Mutating a minibinder against a stress responsive A/B barrel domain

The target was the Stress responsive A/B Barrel Domain from Actinomycetes.

Target sequence: MHHHVIVFRWKPEADPEAIRKLADGLRDLAASLPGVVSYACGTDLGMRTGNDDFGISAVFESADALQTYLDHPTHRGLVSTYASLLLADKHGLQFAEENS

Starting binder sequence: SEESEEVREILLDLFDLFAESGGDYDILAMILIAYMMNQDYLSEEDREMFRDFFKPIYNYYRRRYEERRRNGGSSEEAEEDEIILILLEIILR

Backbone model:
Amino acid sequence: MHHHVIVFRWKPEADPEAIRKLADGLRDLAASLPGVVSYACGTDLGMRTGNDDFGISAVFESADALQTYLDHPTHRGLVSTYASLLLADKHGLQFAEENS
Amino acid sequence: SEESEEVREILLDLFDLFAESGGDYDILAMILIAYMMNQDYLSEEDREMFRDFFKPIYNYYRRRYEERRRNGGSSEEAEEDEIILILLEIILR
Repeated sequence: MHHHVIVFRWKPEADPEAIRKLADGLRDLAASLPGVVSYACGTDLGMRTGNDDFGISAVFESADALQTYLDHPTHRGLVSTYASLLLADKHGLQFAEENS
Repeated sequence: SEESEEVREILLDLFDLFAESGGDYDILAMILIAYMMNQDYLSEEDREMFRDFFKPIYNYYRRRYEERRRNGGSSEEAEEDEIILILLEIILR
């Protein structure tokens, strides 16, 4: 199992509708691809001060499935478009489960 | 085809630069011009994909243009936004 974890912090002027469209686009892409075990994304719940604004938590069957998602033209264009318009910052990593 | 994939990849590389620059106006202009000059090499599916990327950009610049006009921004800034909006309106019809 391969995990993809991303957190975003939005610009102050980020349009909530654009955030929703990014989220919907990413979910739709993930649903169309093989090897996606789970895909979840959403706005921070506000339970702690200092958290980022939005998260993606996804699980892929293999490194190849994860790489196919990351390199997909739709993913590249969605991320690059919406990063240009919405993001103040992002952090992330991908990791494999041990003993899989 | 090779040409279709090459054009798509060049455009996506420009989008990557657009993001890396924090939304540089000049890079956006390069994307729009490159798309308009080369869209016939793209498949219909790829053209639709790029139009879906251009829609949120159009919405952003339209709102910025309207805000700048209402707030008395410089005519030079408004003219630049207007040129980008015209190009996007042609692409998005």

All the structures and outcomes that follow were computed, and none was measured in an experiment.

Trial 1 applied E9Y+F18V+G23H to the starting binder, our initial working design. Its Glu9 had formed a salt bridge with target Arg76, Phe18 had rested against target Ser84 with a backbone hydrogen bond, and Gly23, in a loop, had grazed that serine. There was reason to expect much weaker binding. His23 reached target Ser84 and Leu85, but Tyr9 traded the salt bridge for contact with target Pro73, and Val18 had no steady partner. Those losses on the first helix probably outweighed the gains.

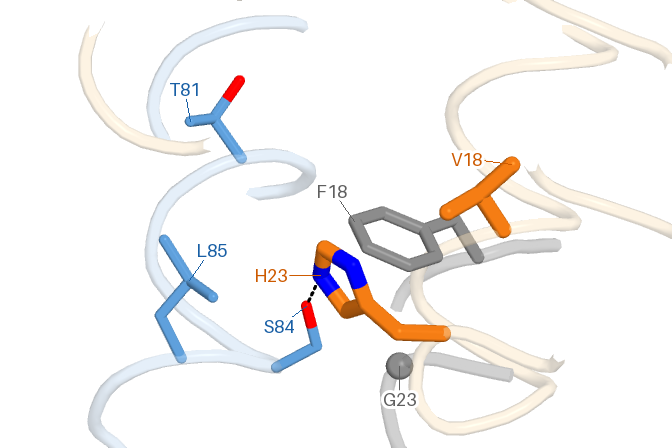
G23H and F18V near target Thr81, Ser84 and Leu85, with old side chains gray, new ones orange and target residues blue. Throughout, dashed lines are the polar contacts of just the one model drawn; only those that persist from model to model count as bonds in the text.

Trial 2 was F15M+Y60F+R63G. Binder Phe15 had brushed target Ser80 and Thr81, while on the third helix Tyr60 had lain against target Leu85 and Arg63 had paired with target Asp15. With these mutations, predicted binding weakened. Met15 remained a light contact and Phe60 kept its partner, but the salt bridge vanished, as did backbone hydrogen bonds to target Ser84. Either loss could have contributed.

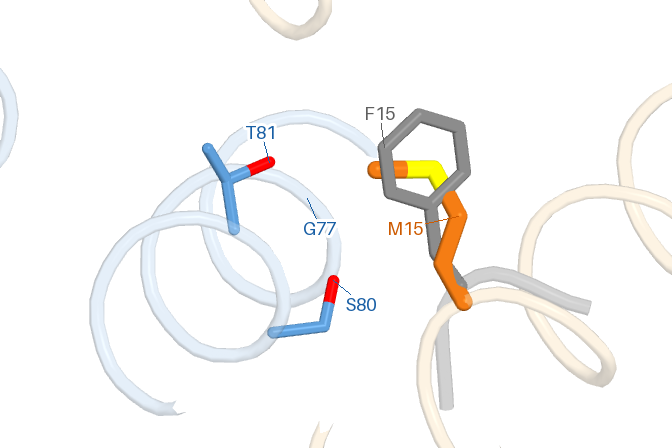
F15M beside target Gly77, Ser80 and Thr81.

Trial 3 tried E9K+D16P+F18W. Binder Glu9 and Asp16 had both paired with target Arg76, and Phe18 had met target Ser84. The combination made for a worse binder in the prediction. Trp18 spread across target Thr81, Ser84 and Leu85, but neither Lys9 nor Pro16 could supply a salt bridge. The lost negative charge, and a proline within a helix, may have masked any benefit from the larger ring.

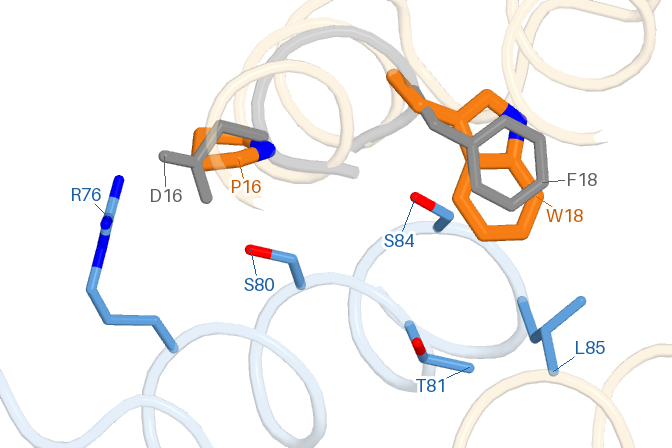
F18W and D16P with target Arg76, Ser80, Thr81, Ser84 and Leu85.

Trial 4 made a single mutation, F53L, where the binder's third helix had covered target Thr74, Gly77 and Leu78. There was reason to expect neither stronger nor weaker binding. Leucine let go of Thr74 but retained Gly77 and Leu78, suggesting that a smaller hydrophobic side chain sufficed. The working design kept Phe53.

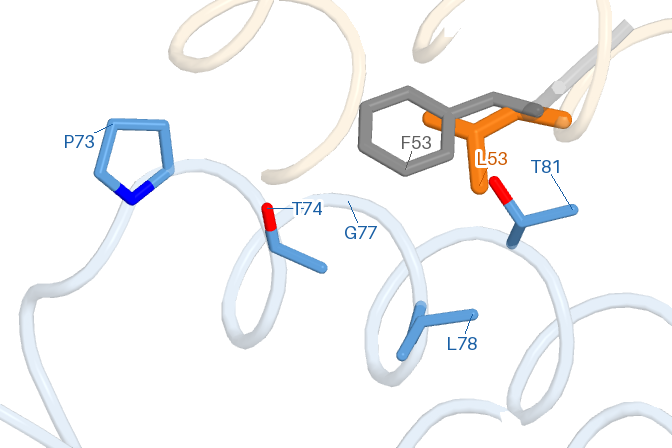
F53L against target Pro73, Thr74, Gly77, Leu78 and Thr81.

Trial 5 was D16E, lengthening an acid on the binder's first helix that had formed a salt bridge with target Arg76. With D16E, predicted binding improved, and this became the working design. Glu16 kept the bridge, although binder Phe18 lost its backbone hydrogen bond to target Ser84. The contacts alone did not explain the gain; perhaps the extra methylene let the charges meet more comfortably.

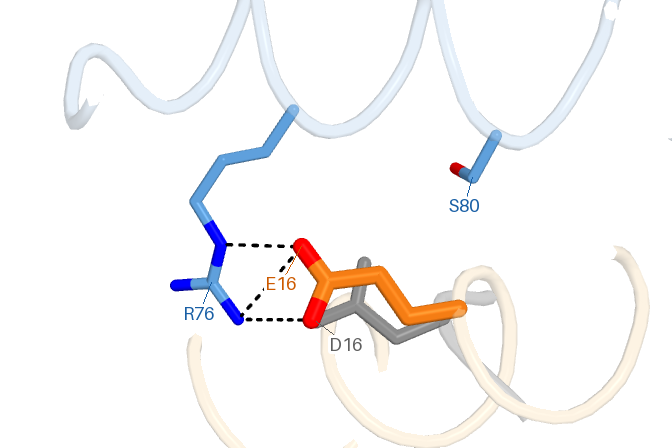
D16E beside target Arg76 and Ser80.

Trial 6 combined F15L+F53L+Y60H. Binder Phe15 had skimmed target Ser80, Thr81 and Ser84, Phe53 had covered target Thr74, Gly77 and Leu78, and Tyr60 had met target Leu85. These mutations made for an essentially unchanged binder, as modelled, and were dropped. Leu15 still touched lightly, Leu53 exchanged Thr74 for Thr81, and His60 stayed on Leu85. Smaller side chains apparently did much the same jobs.

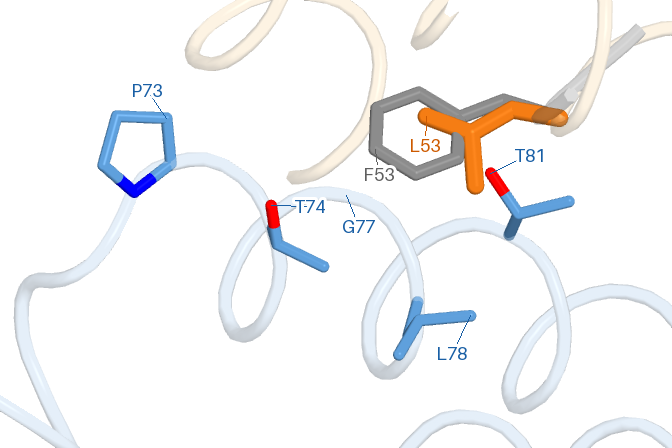
F53L among target Pro73, Thr74, Gly77, Leu78 and Thr81.

Trial 7 introduced P56V in the binder's third helix, where proline had sat against target Tyr82. There was reason to expect far weaker binding. Valine kept Tyr82 and even added target Thr81, so lost contacts were not the explanation. Proline's compact ring, or its influence on the shape of the helix, may have mattered.

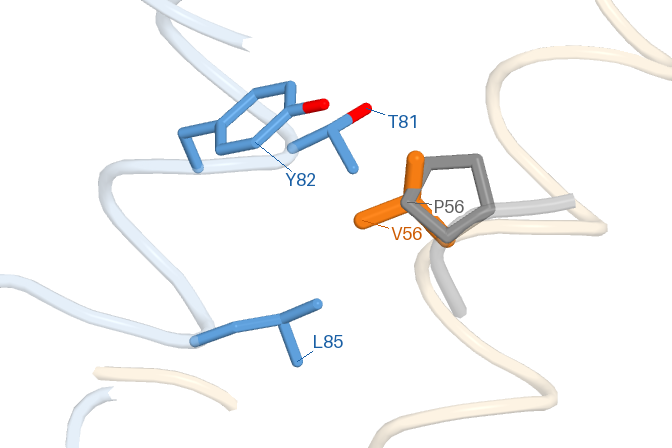
P56V with target Thr81, Tyr82 and Leu85.

Trial 8 revisited F53L alone, now with Glu16 in the binder. The phenylalanine had again been lying over target Thr74, Gly77 and Leu78. With leucine, computed binding held steady. As before, the Gly77 and Leu78 contacts survived, which suggested that this position did not need to reach Thr74. Phe53 stayed.

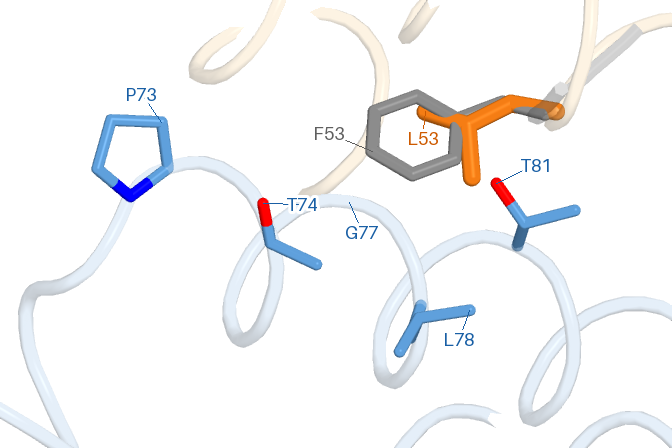
F53L facing target Pro73, Thr74, Gly77, Leu78 and Thr81.

Trial 9 was F18Q, replacing a binder ring that had leaned on target Ser84. This made for a binder of about the same predicted strength, and it was not kept. Gln18 formed a hydrogen bond to Ser84, while binder Ala19 lost its backbone hydrogen bond to that residue. The gains and losses plausibly cancelled.

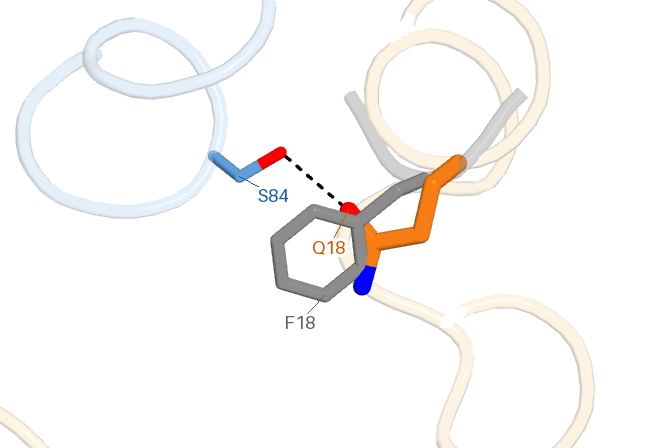
F18Q next to target Ser84.

Trial 10 brought L12W+F18H+F53Q. Binder Leu12 had nestled against target Pro73 and Arg76, Phe18 against target Ser84, and Phe53 against target Thr74, Gly77 and Leu78. There was reason to expect much weaker binding. The binder could not be placed reliably, leaving no new contacts to interpret. Crowding at position 12 or a polar group at 53 might have been responsible, but neither was tested alone.

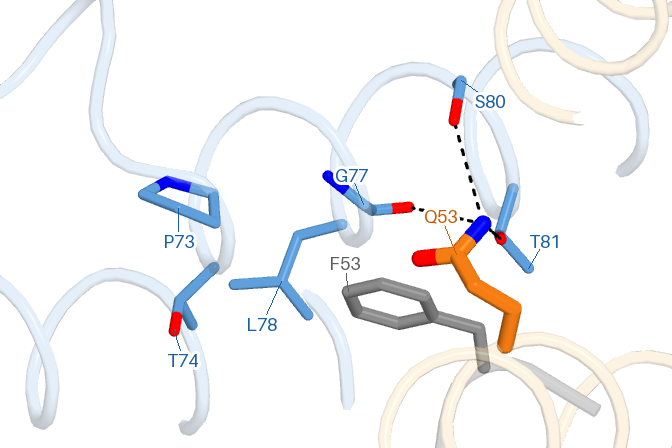
F53Q with target Pro73, Thr74, Gly77, Leu78, Ser80 and Thr81.

Trial 11, F15Y, added a hydroxyl to a binder ring that had only skimmed target Ser80, Thr81 and Ser84. With F15Y, predicted binding weakened sharply. Tyr15 settled against Ser80, which hardly accounted for the drop. Since leucine had been tolerated here alongside other mutations, the site may have lacked room or a hydrogen-bonding partner for the hydroxyl.

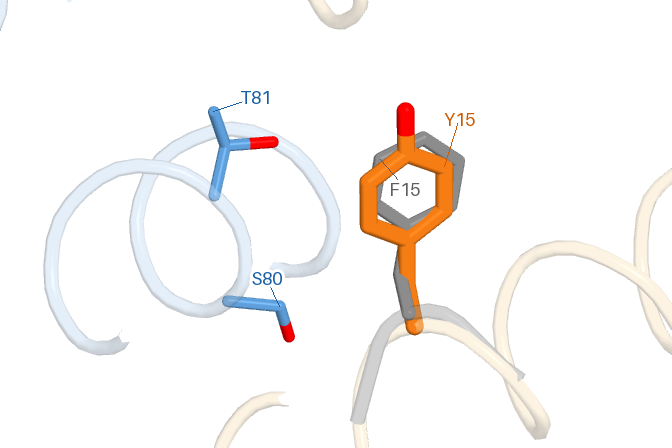
F15Y beside target Ser80 and Thr81.

Trial 12 was F15Y+E16P+A19I. Binder Phe15 had made those same light contacts, Glu16 had paired with target Arg76, and Ala19 had touched target Ser80 and made a backbone hydrogen bond to target Ser84. The set made for a far worse binder in the prediction. No trustworthy arrangement of the complex emerged. F15Y alone had been costly, and replacing an acid with a helix-disrupting proline probably added to the trouble.

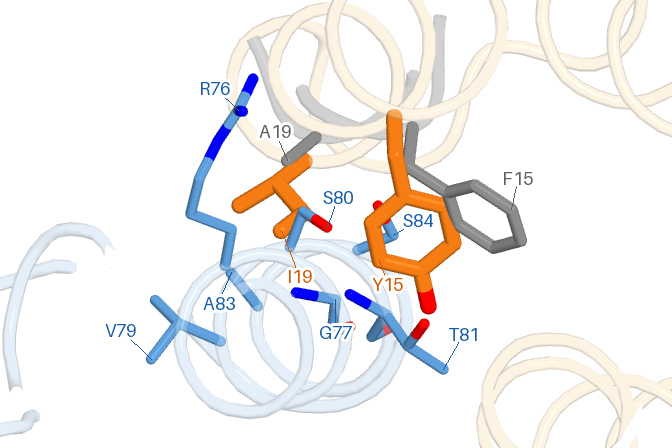
A19I and F15Y, laid onto the earlier design's pose, with target Arg76, Gly77, Val79, Ser80, Thr81, Ala83 and Ser84.

Trial 13 tried L12S+E16Q+A19M. Binder Leu12 had contacted target Pro73 and Arg76, Glu16 had bridged to that arginine, and Ala19 had sat by target Ser80 and Ser84. There was reason to expect greatly weakened binding. The binder's placement was again too uncertain to read contacts. Lost hydrophobic surface, lost charge and added bulk at position 19 were all possible causes.

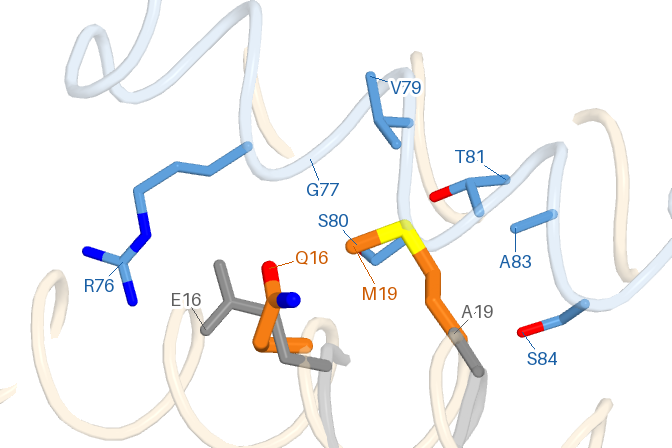
A19M and E16Q, laid onto the earlier design's pose, with target Arg76, Gly77, Val79, Ser80, Thr81, Ala83 and Ser84.

Trial 14 made N59H on the binder's third helix, where asparagine had just grazed target Lys21. With N59H, modelled binding stayed about level, and the working design kept Asn59. Histidine found no lasting partner, suggesting that this peripheral position contributed little.

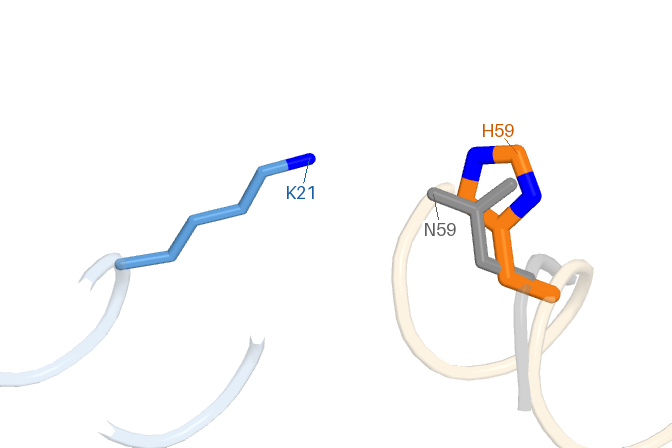
N59H near target Lys21.

Trial 15 combined R8M+P56M+N59A. Binder Arg8 had rested on target Pro73 and Pro56 on target Tyr82, with Asn59 brushing target Lys21. Together the mutations made for a worse binder, as computed. Met8 scarcely reached Pro73 and Ala59 had no steady contact, while Met56 touched target Ala18 as well as Tyr82. As with valine, extra contact may not have compensated for removing the proline, though the other mutations could have shared the blame.

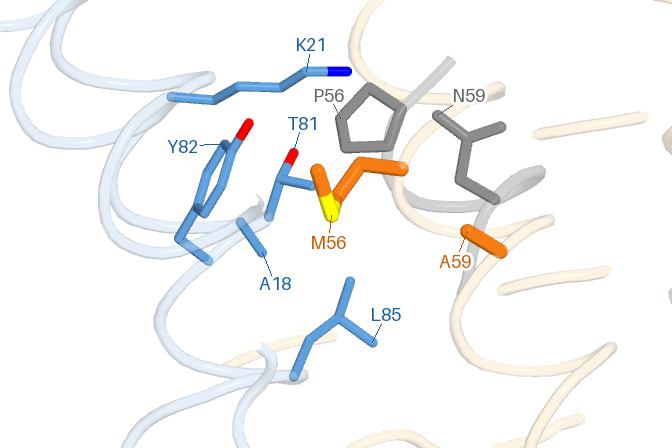
P56M and N59A with target Ala18, Lys21, Thr81, Tyr82 and Leu85.

Trial 16 was F18W+E44A+M49F. Binder Phe18 had leaned on target Ser84; on the third helix, Glu44 had lacked a steady partner and Met49 had touched target Pro73. There was reason to expect stronger binding, and all three mutations entered the working design. Trp18 covered target Ser84 and Leu85, Phe49 covered target Pro73 and Thr74, and Ala44 remained uninvolved. Binder Glu16 also lay more snugly along target Arg76. Broader aromatic coverage seemed a likely reason, but this trial could not divide the credit.

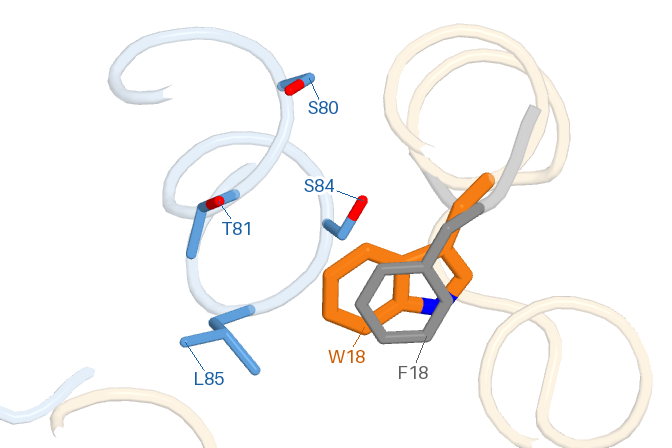
F18W beside target Ser80, Thr81, Ser84 and Leu85.

Trial 17 tested Y60H alone, where the binder's tyrosine had lain against target Leu85. With Y60H, predicted binding held steady, and Tyr60 was retained. Histidine preserved the contact, as phenylalanine had earlier, so a flat ring seemed enough to cover this leucine.

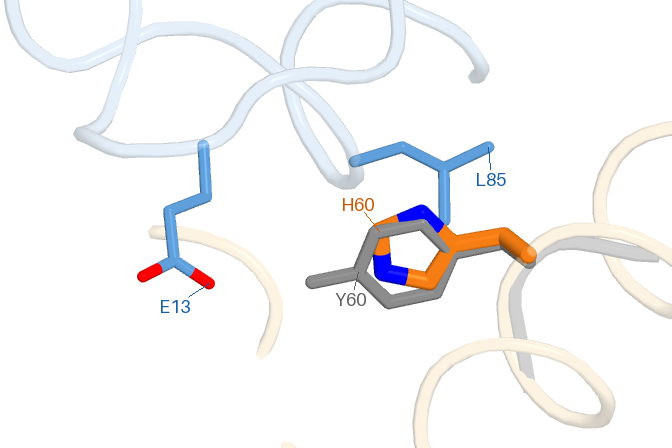
Y60H with target Glu13 and Leu85.

Trial 18, W18Q, replaced the binder tryptophan that had spanned target Ser84 and Leu85. This made for a binder predicted to be worse. Gln18 hydrogen-bonded to Ser84 but gave up Leu85, and binder Ala19 lost its backbone hydrogen bond. Glutamine had earlier matched phenylalanine, so its shortfall here suggested that tryptophan's reach to Leu85 had contributed to the gain in trial 16.

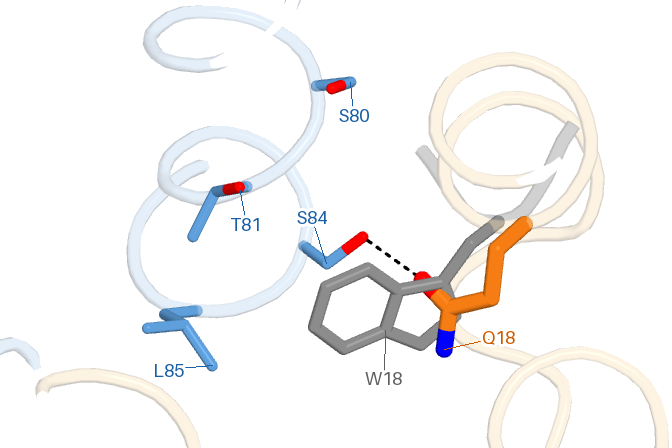
W18Q near target Ser80, Thr81, Ser84 and Leu85.

Trial 19 was I57V, trimming a side chain on the binder's third helix that had pressed against target Thr81. There was reason to expect little change in binding, and Ile57 stayed. Valine only brushed target Thr81 and Leu85, implying that a close fit here was not essential.

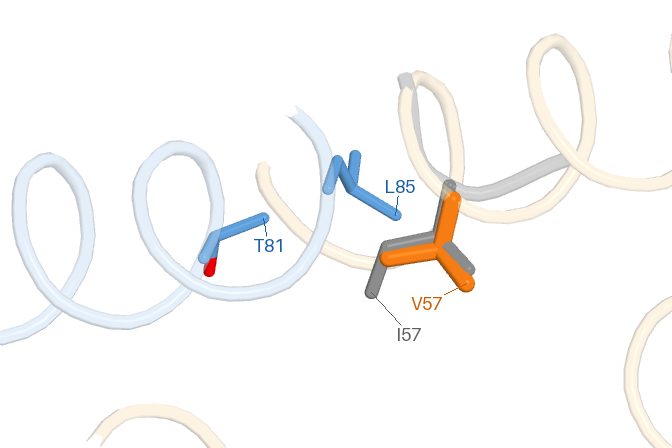
I57V beside target Thr81 and Leu85.

The best design overall was the one from trial 16, carrying D16E+F18W+E44A+M49F. It was predicted to bind far better than the starting design, and its interface was modelled with confidence.

Final binder sequence: SEESEEVREILLDLFELWAESGGDYDILAMILIAYMMNQDYLSAEDREFFRDFFKPIYNYYRRRYEERRRNGGSSEEAEEDEIILILLEIILR

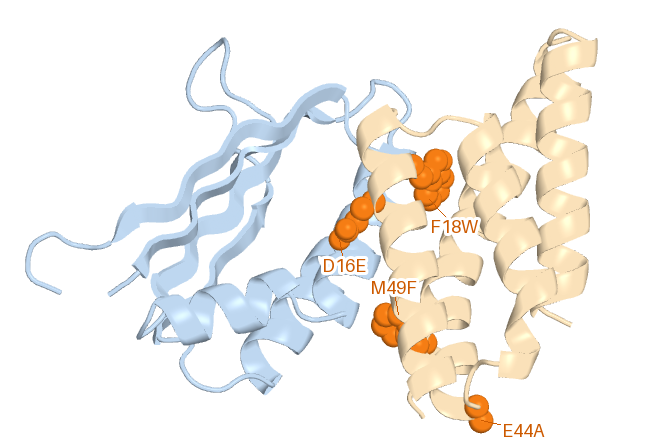
The final complex, with the target pale blue, the binder pale orange and the side chains changed by D16E+F18W+E44A+M49F as orange spheres.

So what did this target want? On the binder's first helix, the predictions favored acids at 9, 13 and 16 around target Arg76, with glutamate preferred to aspartate at 16, and tryptophan at 18 over target Ser84 and Leu85. The favored designs also kept Leu12 beside target Pro73, a nonpolar side chain at 15, and the small Ala19 against target Ser80.

On the third helix, the predictions favored hydrophobic cover at 53 over target Gly77 and Leu78, where phenylalanine or leucine served, and proline at 56 against target Tyr82. Isoleucine or valine suited 57, and tyrosine or histidine suited 60. Phe49 over target Pro73 and Thr74, and Arg63 beside target Asp15, belonged to the best design, though neither was tested alone.

The predictions argued most directly against tyrosine at binder position 15, valine at 56 and exchanging Trp18 for glutamine. They also disfavored every combination that removed an acid facing target Arg76, put proline at 16, or replaced binder Leu12 or Ala19.